# Fitting a minibinder to an ArsR-family regulator from Rhodococcus

Leucines, a valine and aromatic rings give this site on a Rhodococcus ArsR-family transcriptional regulator a largely greasy surface, interrupted by charges and exposed backbone. A binder has to cover the nonpolar parts without leaving cavities or burying polar groups unpaired.

Target sequence: MPEQHTEIRRPSLPLADVLKALGDPTRLEIIRQMSVDGEVACTTLEKTLHVSKATISYHIKTLHNVDLVTIRKEGRFYFYALRADALEAYVPGFSAHLRTLPRI

Starting binder, 93 residues: SSESELEIIFRIFKVLYSIAKAAENKSEEARRRAYRKLKRILYRLARRGDVPDIARIILRALIRRFGRKKDKELERLVREILKRIDRREERSQ

The predicted pose of the binder on its target:
């Protein structure tokens, strides 16, 4: 019954978009860090991943577009958190397993 | 070490993306190519004898969550691979 203004007419699957978002080693590592630490600052990811802020922003945007992360701005600082409920809905048990992996 | 497991994970997701895109594009040729690639990845993992638990988690989620809608071939492939992995794990016990 939602018709216009919703993107319902897309295939039943944002699945391709989600799979693309998960099909990158940097984005998986970002997800793993958020799974372990909860909310993670952009500056922390810059240090642990050794990539630019612009690169982090690109990856976060990709994850945000499929509703896997939330973005919080506090002044000039950015913080990212995993939408664990969303990830769990796609791959049950995934975030819990990521928390068991060794930290980098 | 943790990158090794993450490498396996993202490669599985990349091939699954290719399968989903082939379905969206209604390209049977692209779908068959992606399936062959998935088979190669999964059979290599099964032969190595050290398939990480996360690969099983992803494959089971596929059967339950993503394959429901009309990709019986994907479902059969995933179930066959999980059976081979389970038999190999039992043998290595």
């Amino acid at each position: 019954m939602p018709e216009q203004h919703t993107e319902i007419r897309r295939p039943s699957l944002p699945l391709a978009d989600v799979l693309k978002a998960l099909g990158d080693p940097t984005r998986l590592e970002i997800i793993r860090q958020m799974s372990v630490d909860g909310e993670v600052a952009c500056t922390t990811l810059e240090k642990t991943l050794h990539v630019s802020k612009a690169t982090i922003s690109y990856h976060i945007k990709t994850l945000h577009n499929v509703d896997l992360v939330t973005i919080r701005k506090e002044g000039r600082f950015y913080f990212y958190a995993l939408r664990a409920d969303a990830l769990e809905a796609y791959v049950p048990g995934f975030s819990a397993h990521l928390r068991t992996l060794p930290r980098i | 070490s943790s990158e090794s497991e993450l490498e396996i994970i993202f490669r599985i997701f990349k091939v699954l993306y290719s399968i989903a895109k082939a379905a969206e594009n209604k390209s049977e040729e692209a779908r068959r190519r992606a399936y062959r690639k998935l088979k190669r990845i999964l059979y290599r993992l099964a032969r190595r004898g050290d398939v990480p638990d996360i690969a099983r988690i992803i494959l089971r989620a596929l059967i339950r969550r993503f394959g429901r809608k009309k990709d019986k071939e994907l479902e059969r492939l995933v179930r066959e691979i999980l059976k081979r992995i389970d038999r190999r794990e039992e043998r290595s016990q």

The binder meets the target mainly through helices 1 and 3. Each variant is compared with the baseline, the best design up to that point. All structures and binding effects here are computed, not measured.

## F13A/K69I

Binder Phe13, in helix 1, rests against target Leu19, Leu22, Val91 and Phe94, while loop residue Lys69 has no lasting target contact. The variant is a far poorer predicted binder. It cannot be placed on the target with confidence. Removing a large ring from a hydrophobic cluster is the likely cause, though K69I is not tested separately.

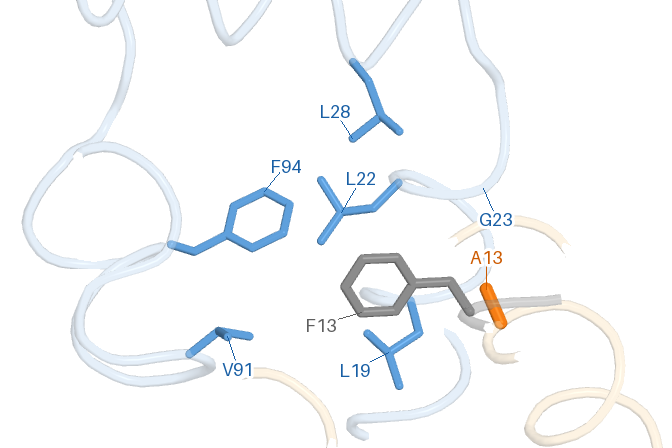
F13A near target Leu19, Leu22, Val91 and Phe94, with the old side chain gray, the new one orange and target residues blue. Only one of the repeated predictions is pictured each time, with dashes for its possible hydrogen bonds; the text counts only contacts that most of the models share.

## A61T/L82I

In helix 3, binder Ala61 touches target Val91; Leu82, in helix 4, is off the interface. This pair ranks higher and becomes the baseline. Thr61 only grazes target Tyr90, Val91 and Pro92, while binder Leu6 and Phe13 gain contact with target Leu28. The binder may seat better, but neither mutation can take sole credit.

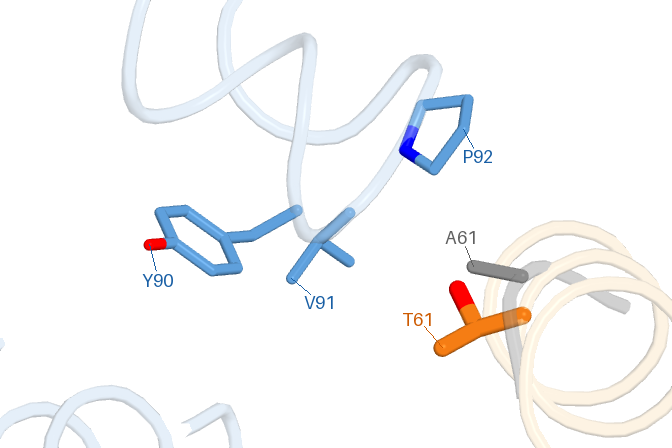
A61T beside target Tyr90, Val91 and Pro92.

## R64E

Binder Arg64 lies against target Pro92. Reversing its charge leaves the rank about the same, and the baseline stays. Glu64 makes no lasting contact, suggesting that the arginine contributes little here.

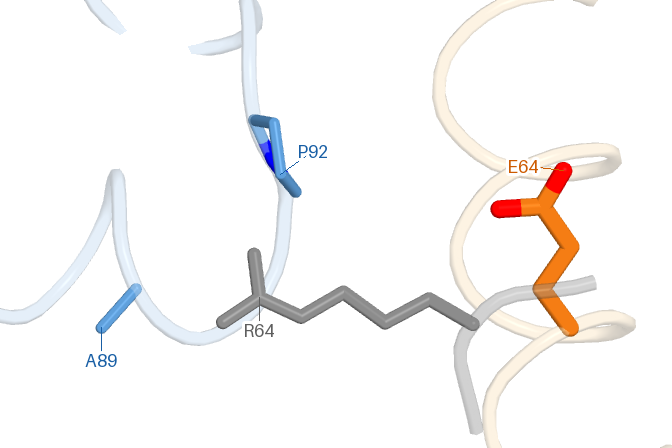
R64E near target Ala89 and Pro92.

## R65K

Binder Arg65 contacts target Leu15 and Tyr90 and hydrogen-bonds to the Ala89 backbone. The lysine variant is a better predicted binder and is carried forward. Lys65 keeps all these interactions, so the contacts do not explain the gain.

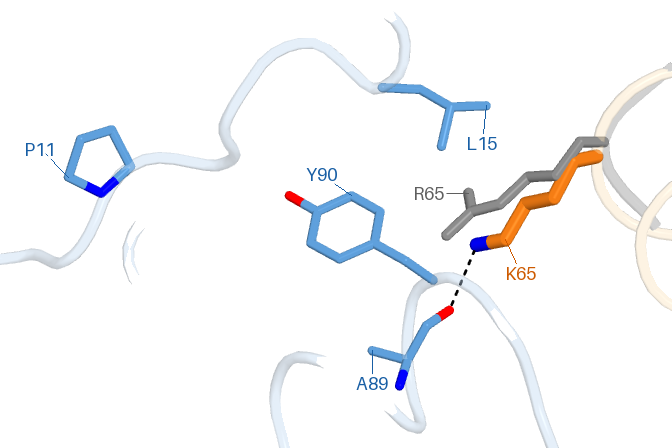
R65K among target Leu15, Ala89 and Tyr90.

## I9M/E24P

On helix 1, binder Ile9 bridges target Leu28 and Phe94, and Glu24 brushes target Ala16. The variant ranks far lower. Met9 holds only Phe94, Pro24 has no stable partner, and binder Ile57 loses Phe94. Methionine may fit the gap less well, and proline may also disturb the helix end.

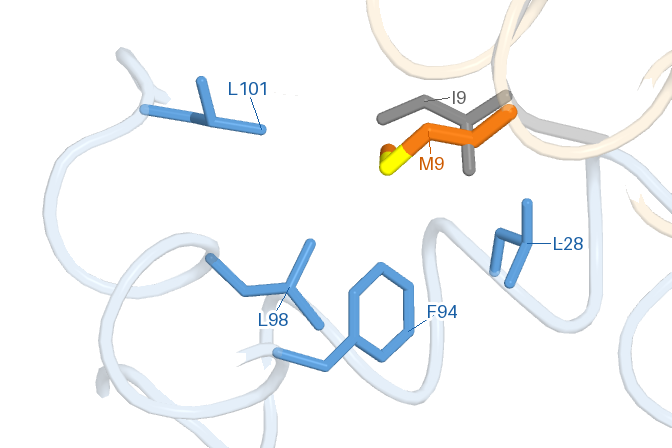
I9M with target Leu28, Phe94, Leu98 and Leu101.

## E3A/I9F/D50G

Binder Ile9 again starts between target Leu28 and Phe94; loop residues Glu3 and Asp50 have no regular target partners. The result is a poorer predicted binder. Phe9 meets target Phe94 and His97, and binder Ser2 gains a hydrogen bond to the target's Pro102 backbone. Both replacements of Ile9 lose Leu28, hinting that isoleucine's shape matters, although neither is tested alone.

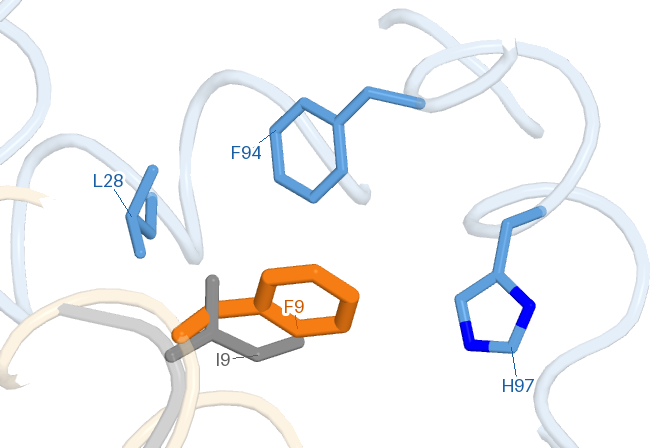
I9F near target Leu28, Phe94 and His97.

## I54F/R60K

In helix 3, binder Ile54 sits against target Phe94 and His97, and Arg60 skims target Pro92. This combination ranks lower. Phe54 retains only His97, Lys60 loses touch, and binder Ile57 comes away from target Gly93 and Phe94. The ring may be too bulky to let the helix sit close.

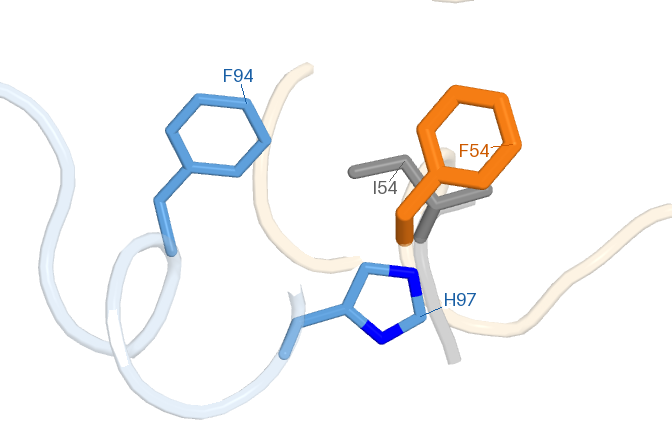
I54F beside target Phe94 and His97.

## R64W/K65I

Binder Arg64 now only grazes target Pro92, while Lys65 contacts target Leu15, Tyr90 and the Ala89 backbone. Replacing both gives a far poorer predicted binder. Trp64 finds no partner, Ile65 hardly reaches Leu15, and helix 1 loses contacts with target Leu28 and Glu29. Isoleucine, branched next to the backbone, may lack the necessary reach, though tryptophan could share the blame.

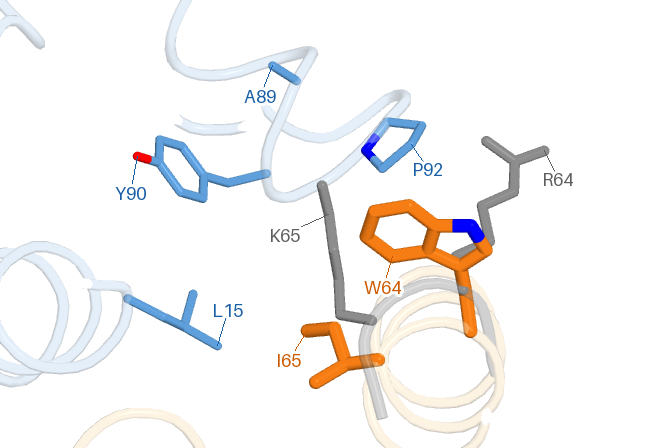
R64W/K65I near target Leu15, Ala89, Tyr90 and Pro92.

## L6M/Y17S/K65L

Binder Leu6 touches target Leu28, Glu29 and Leu101, and Tyr17 covers target Ala16, Leu19 and Lys20. Lys65 meets target Leu15, Tyr90 and the Ala89 backbone. The variant ranks higher and becomes the baseline.

Met6 adds target Leu98. Ser17 keeps Leu19 and Lys20 and hydrogen-bonds to the Ala16 backbone. Leu65 trades its predecessor's hydrogen bond for contact with Leu19. Binder Ala20, Lys21 and Thr61 also gain contacts with target Leu15, Ala16 and Val91, respectively. A smaller residue at 17 may let helix 1 settle closer while leucine covers a greasy patch, but their effects cannot be separated.

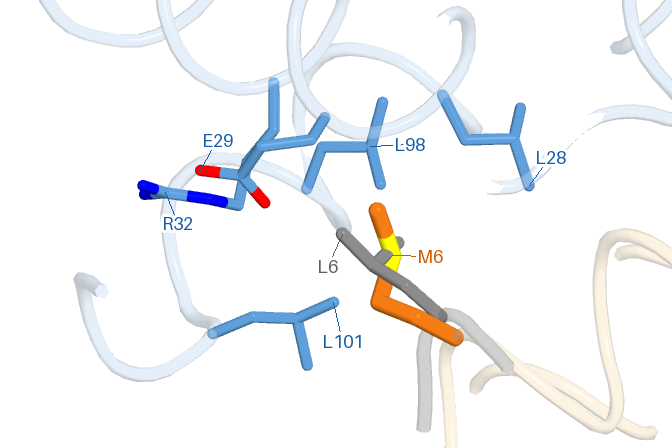
L6M among target Leu28, Glu29, Leu98 and Leu101.

## A20G

The methyl group of binder Ala20 nestles against target Leu15 and Ala16. Without it, the design ranks far lower. Gly20 just brushes Ala16, and binder Phe66 also loses Leu15. Glycine probably leaves a cavity and weakens helix 1.

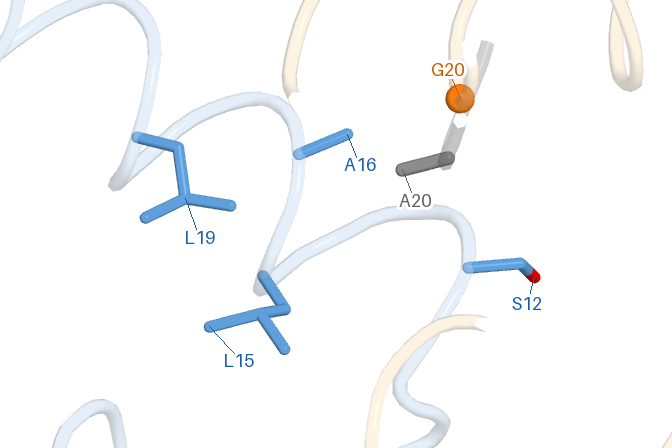
A20G near target Leu15, Ala16 and Leu19.

## F10E/R84E

Binder Phe10 lies across target Gly23, Asp24, Pro25 and Leu28; Arg84 is away from the interface. The rank is essentially unchanged, and the baseline stands. Glu10 keeps every partner but Leu28, suggesting that this partly polar edge does not need a ring.

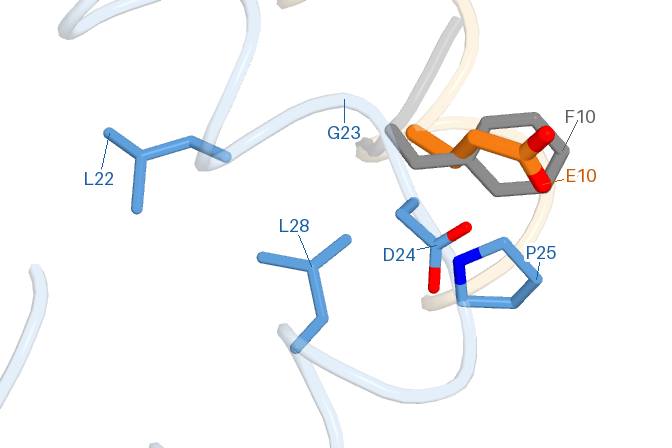
F10E along target Gly23, Asp24, Pro25 and Leu28.

## K70G

Binder Lys70 sits in a loop with no lasting target contact. The variant ranks level with the baseline and is not kept. Gly70 is equally uninvolved, and the loop apparently tolerates it.

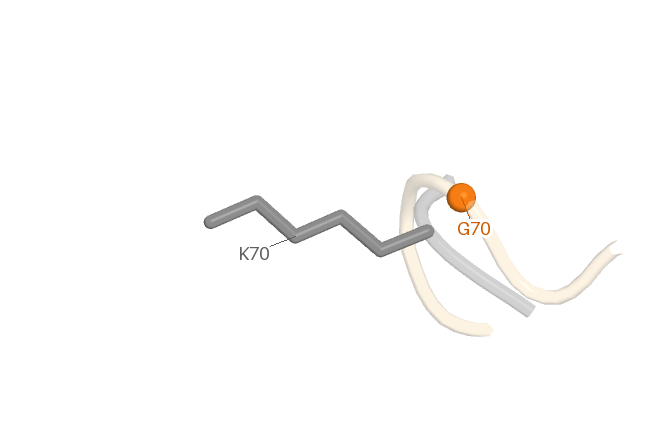
K70G, with no target residue close enough to draw.

## S2G

Binder Ser2 touches target Pro102 in the starting design but has no regular partner in this baseline. Glycine makes no real difference to predicted binding and is set aside. It also stays clear of the target, consistent with a loose chain end.

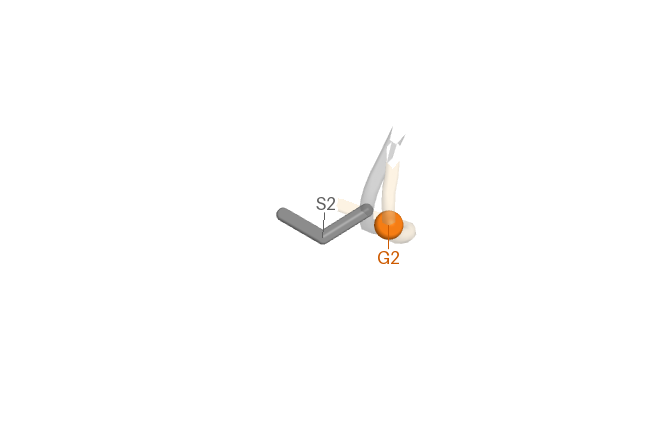
S2G, with no target residue within drawing range.

## F10E/L45N

Binder Phe10, spanning target Gly23 to Pro25 and Leu28, changes this time with Leu45, a helix 2 residue off the interface. The variant ranks about the same, so the baseline remains. Glu10 again gives up only Leu28, strengthening the case that this ring is dispensable.

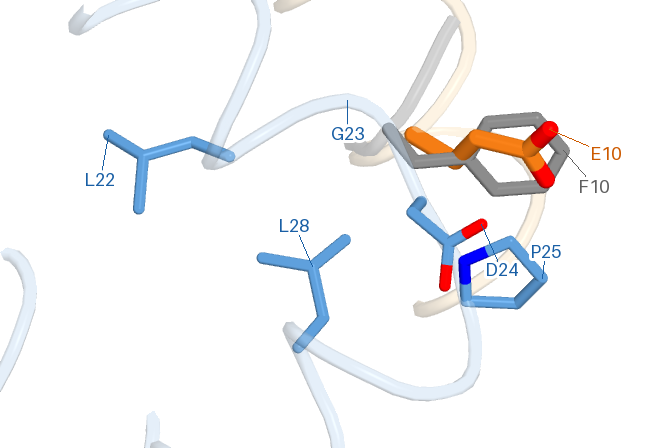
F10E beside target Gly23, Asp24, Pro25 and Leu28.

## I57G

Binder Ile57 presses against target Phe94 and His97. The glycine variant is a far poorer predicted binder. Both contacts vanish, as does a hydrogen bond from binder Arg64 to the target's Ala89 backbone. Binder Leu16 and Ala20 lose target Leu19 and Leu15, though Met6 gains target Ile104. A cavity and a floppier helix 3 probably unsettle the whole interface.

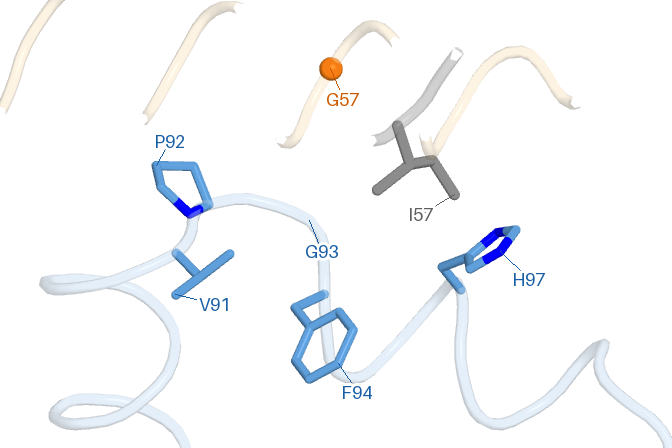
I57G near target Gly93, Phe94 and His97.

## M6I

Binder Met6 reaches target Leu28, Glu29, Leu98 and Leu101. Isoleucine ranks comparably, and methionine stays. Ile6 keeps Leu28 and Leu101 and picks up target Pro25, so this position seems to accept different nonpolar shapes.

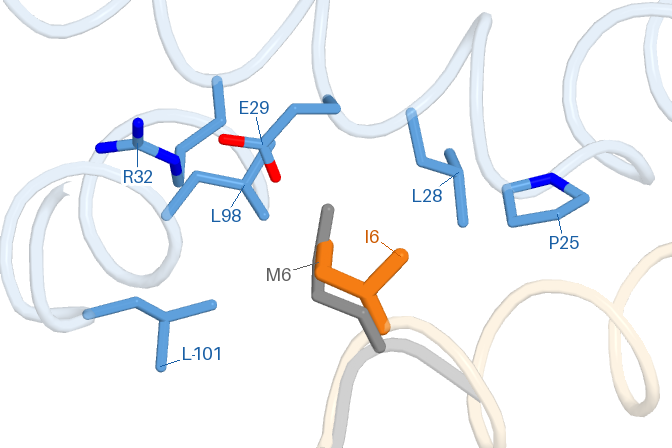
M6I among target Pro25, Leu28, Leu98 and Leu101.

## I58A/R68K/K83A

Binder Ile58, Arg68 and Lys83 have no lasting target contacts in this baseline, although Ile58 meets target Phe94 in the starting design. The variant ranks far lower. The replacements make no contacts either, but the interface shifts: binder Lys14, Ala20 and Lys21 lose their partners while Glu5, Thr61 and Arg64 gain new ones. Ile58 may support the binder's own helix packing, though no variant isolates it.

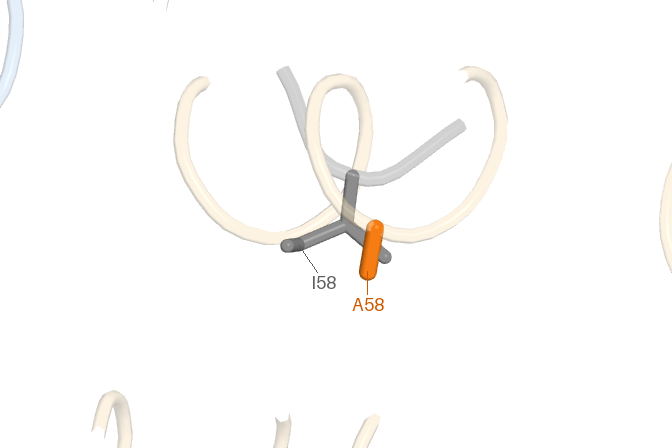
I58A, with no target residue near enough to show.

## I54Y

Binder Ile54 contacts target Phe94 and His97. Tyrosine here makes a poorer predicted binder. Like Phe54 earlier, Tyr54 holds only His97, which suggests that an aromatic ring cannot nestle against Phe94 as isoleucine does.

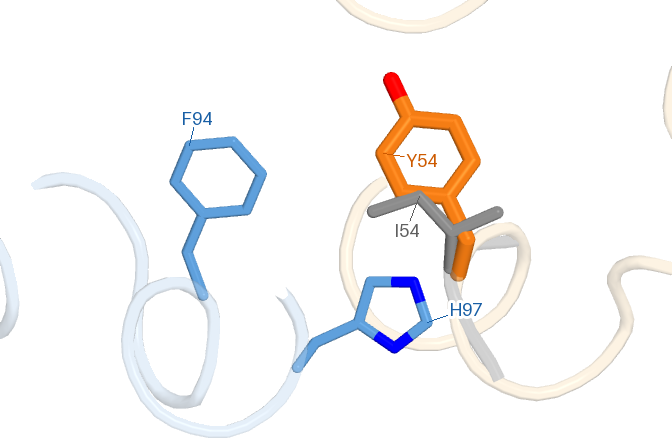
I54Y next to target Phe94 and His97.

## F10E/A20V/K26G

Binder Phe10 covers target Gly23 to Pro25 and Leu28, Ala20 meets target Leu15 and Ala16, and loop residue Lys26 has no regular partner. Together the mutations rank far lower. Glu10 keeps only Pro25, Val20 keeps only Ala16, and binder Phe66 loses Leu15. Since F10E is tolerated twice, suspicion falls on valine crowding a tight space, though K26G may contribute.

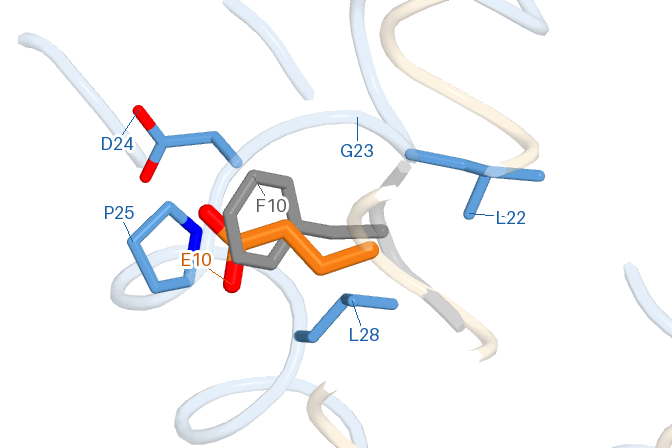
F10E near target Gly23, Asp24, Pro25 and Leu28.

## The final design

The best design carries L6M/Y17S/A61T/R65L/L82I. It is a far better predicted binder than the start, and its interface is modelled with confidence.

Final sequence: SSESEMEIIFRIFKVLSSIAKAAENKSEEARRRAYRKLKRILYRLARRGDVPDIARIILRTLIRLFGRKKDKELERLVREIIKRIDRREERSQ

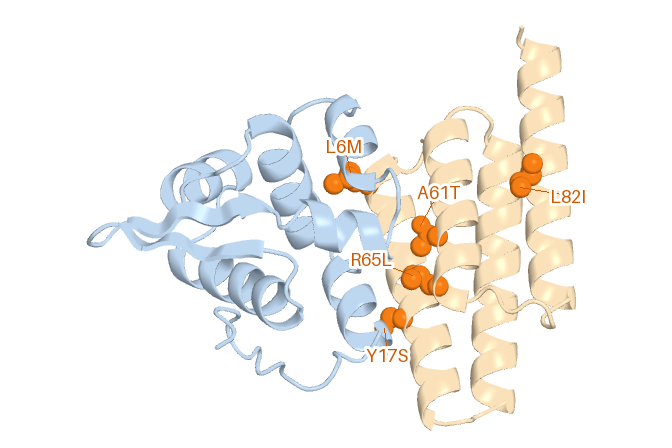
The final complex, with the target pale blue, the binder pale orange and side chains that differ from the start as orange spheres.

## What this target wants

The predictions favor a closely fitted hydrophobic center. On binder helix 1, that means Phe13 against target Leu19, Leu22, Val91 and Phe94, Ile9 bridging Leu28 and Phe94, and a small alanine at 20 against Leu15 and Ala16. On helix 3, Ile54 and Ile57 cover target Phe94 and His97. The evidence is cleanest for positions 20, 54 and 57, each changed alone.

Around this center, the favored design has Ser17 hydrogen-bonding to the target backbone, Thr61 against target Val91, and Leu65 against target Leu15, Leu19 and Tyr90, though each arrives with other mutations. Binder position 6 takes methionine or isoleucine, while 10 and 64 tolerate glutamate in the baselines tested.

The predictions argue against glycine at binder positions 20 and 57 and aromatic rings at 54. More tentatively, they disfavor replacing Ile9, shrinking Phe13 or Ile58, and placing valine at 20 or isoleucine at 65.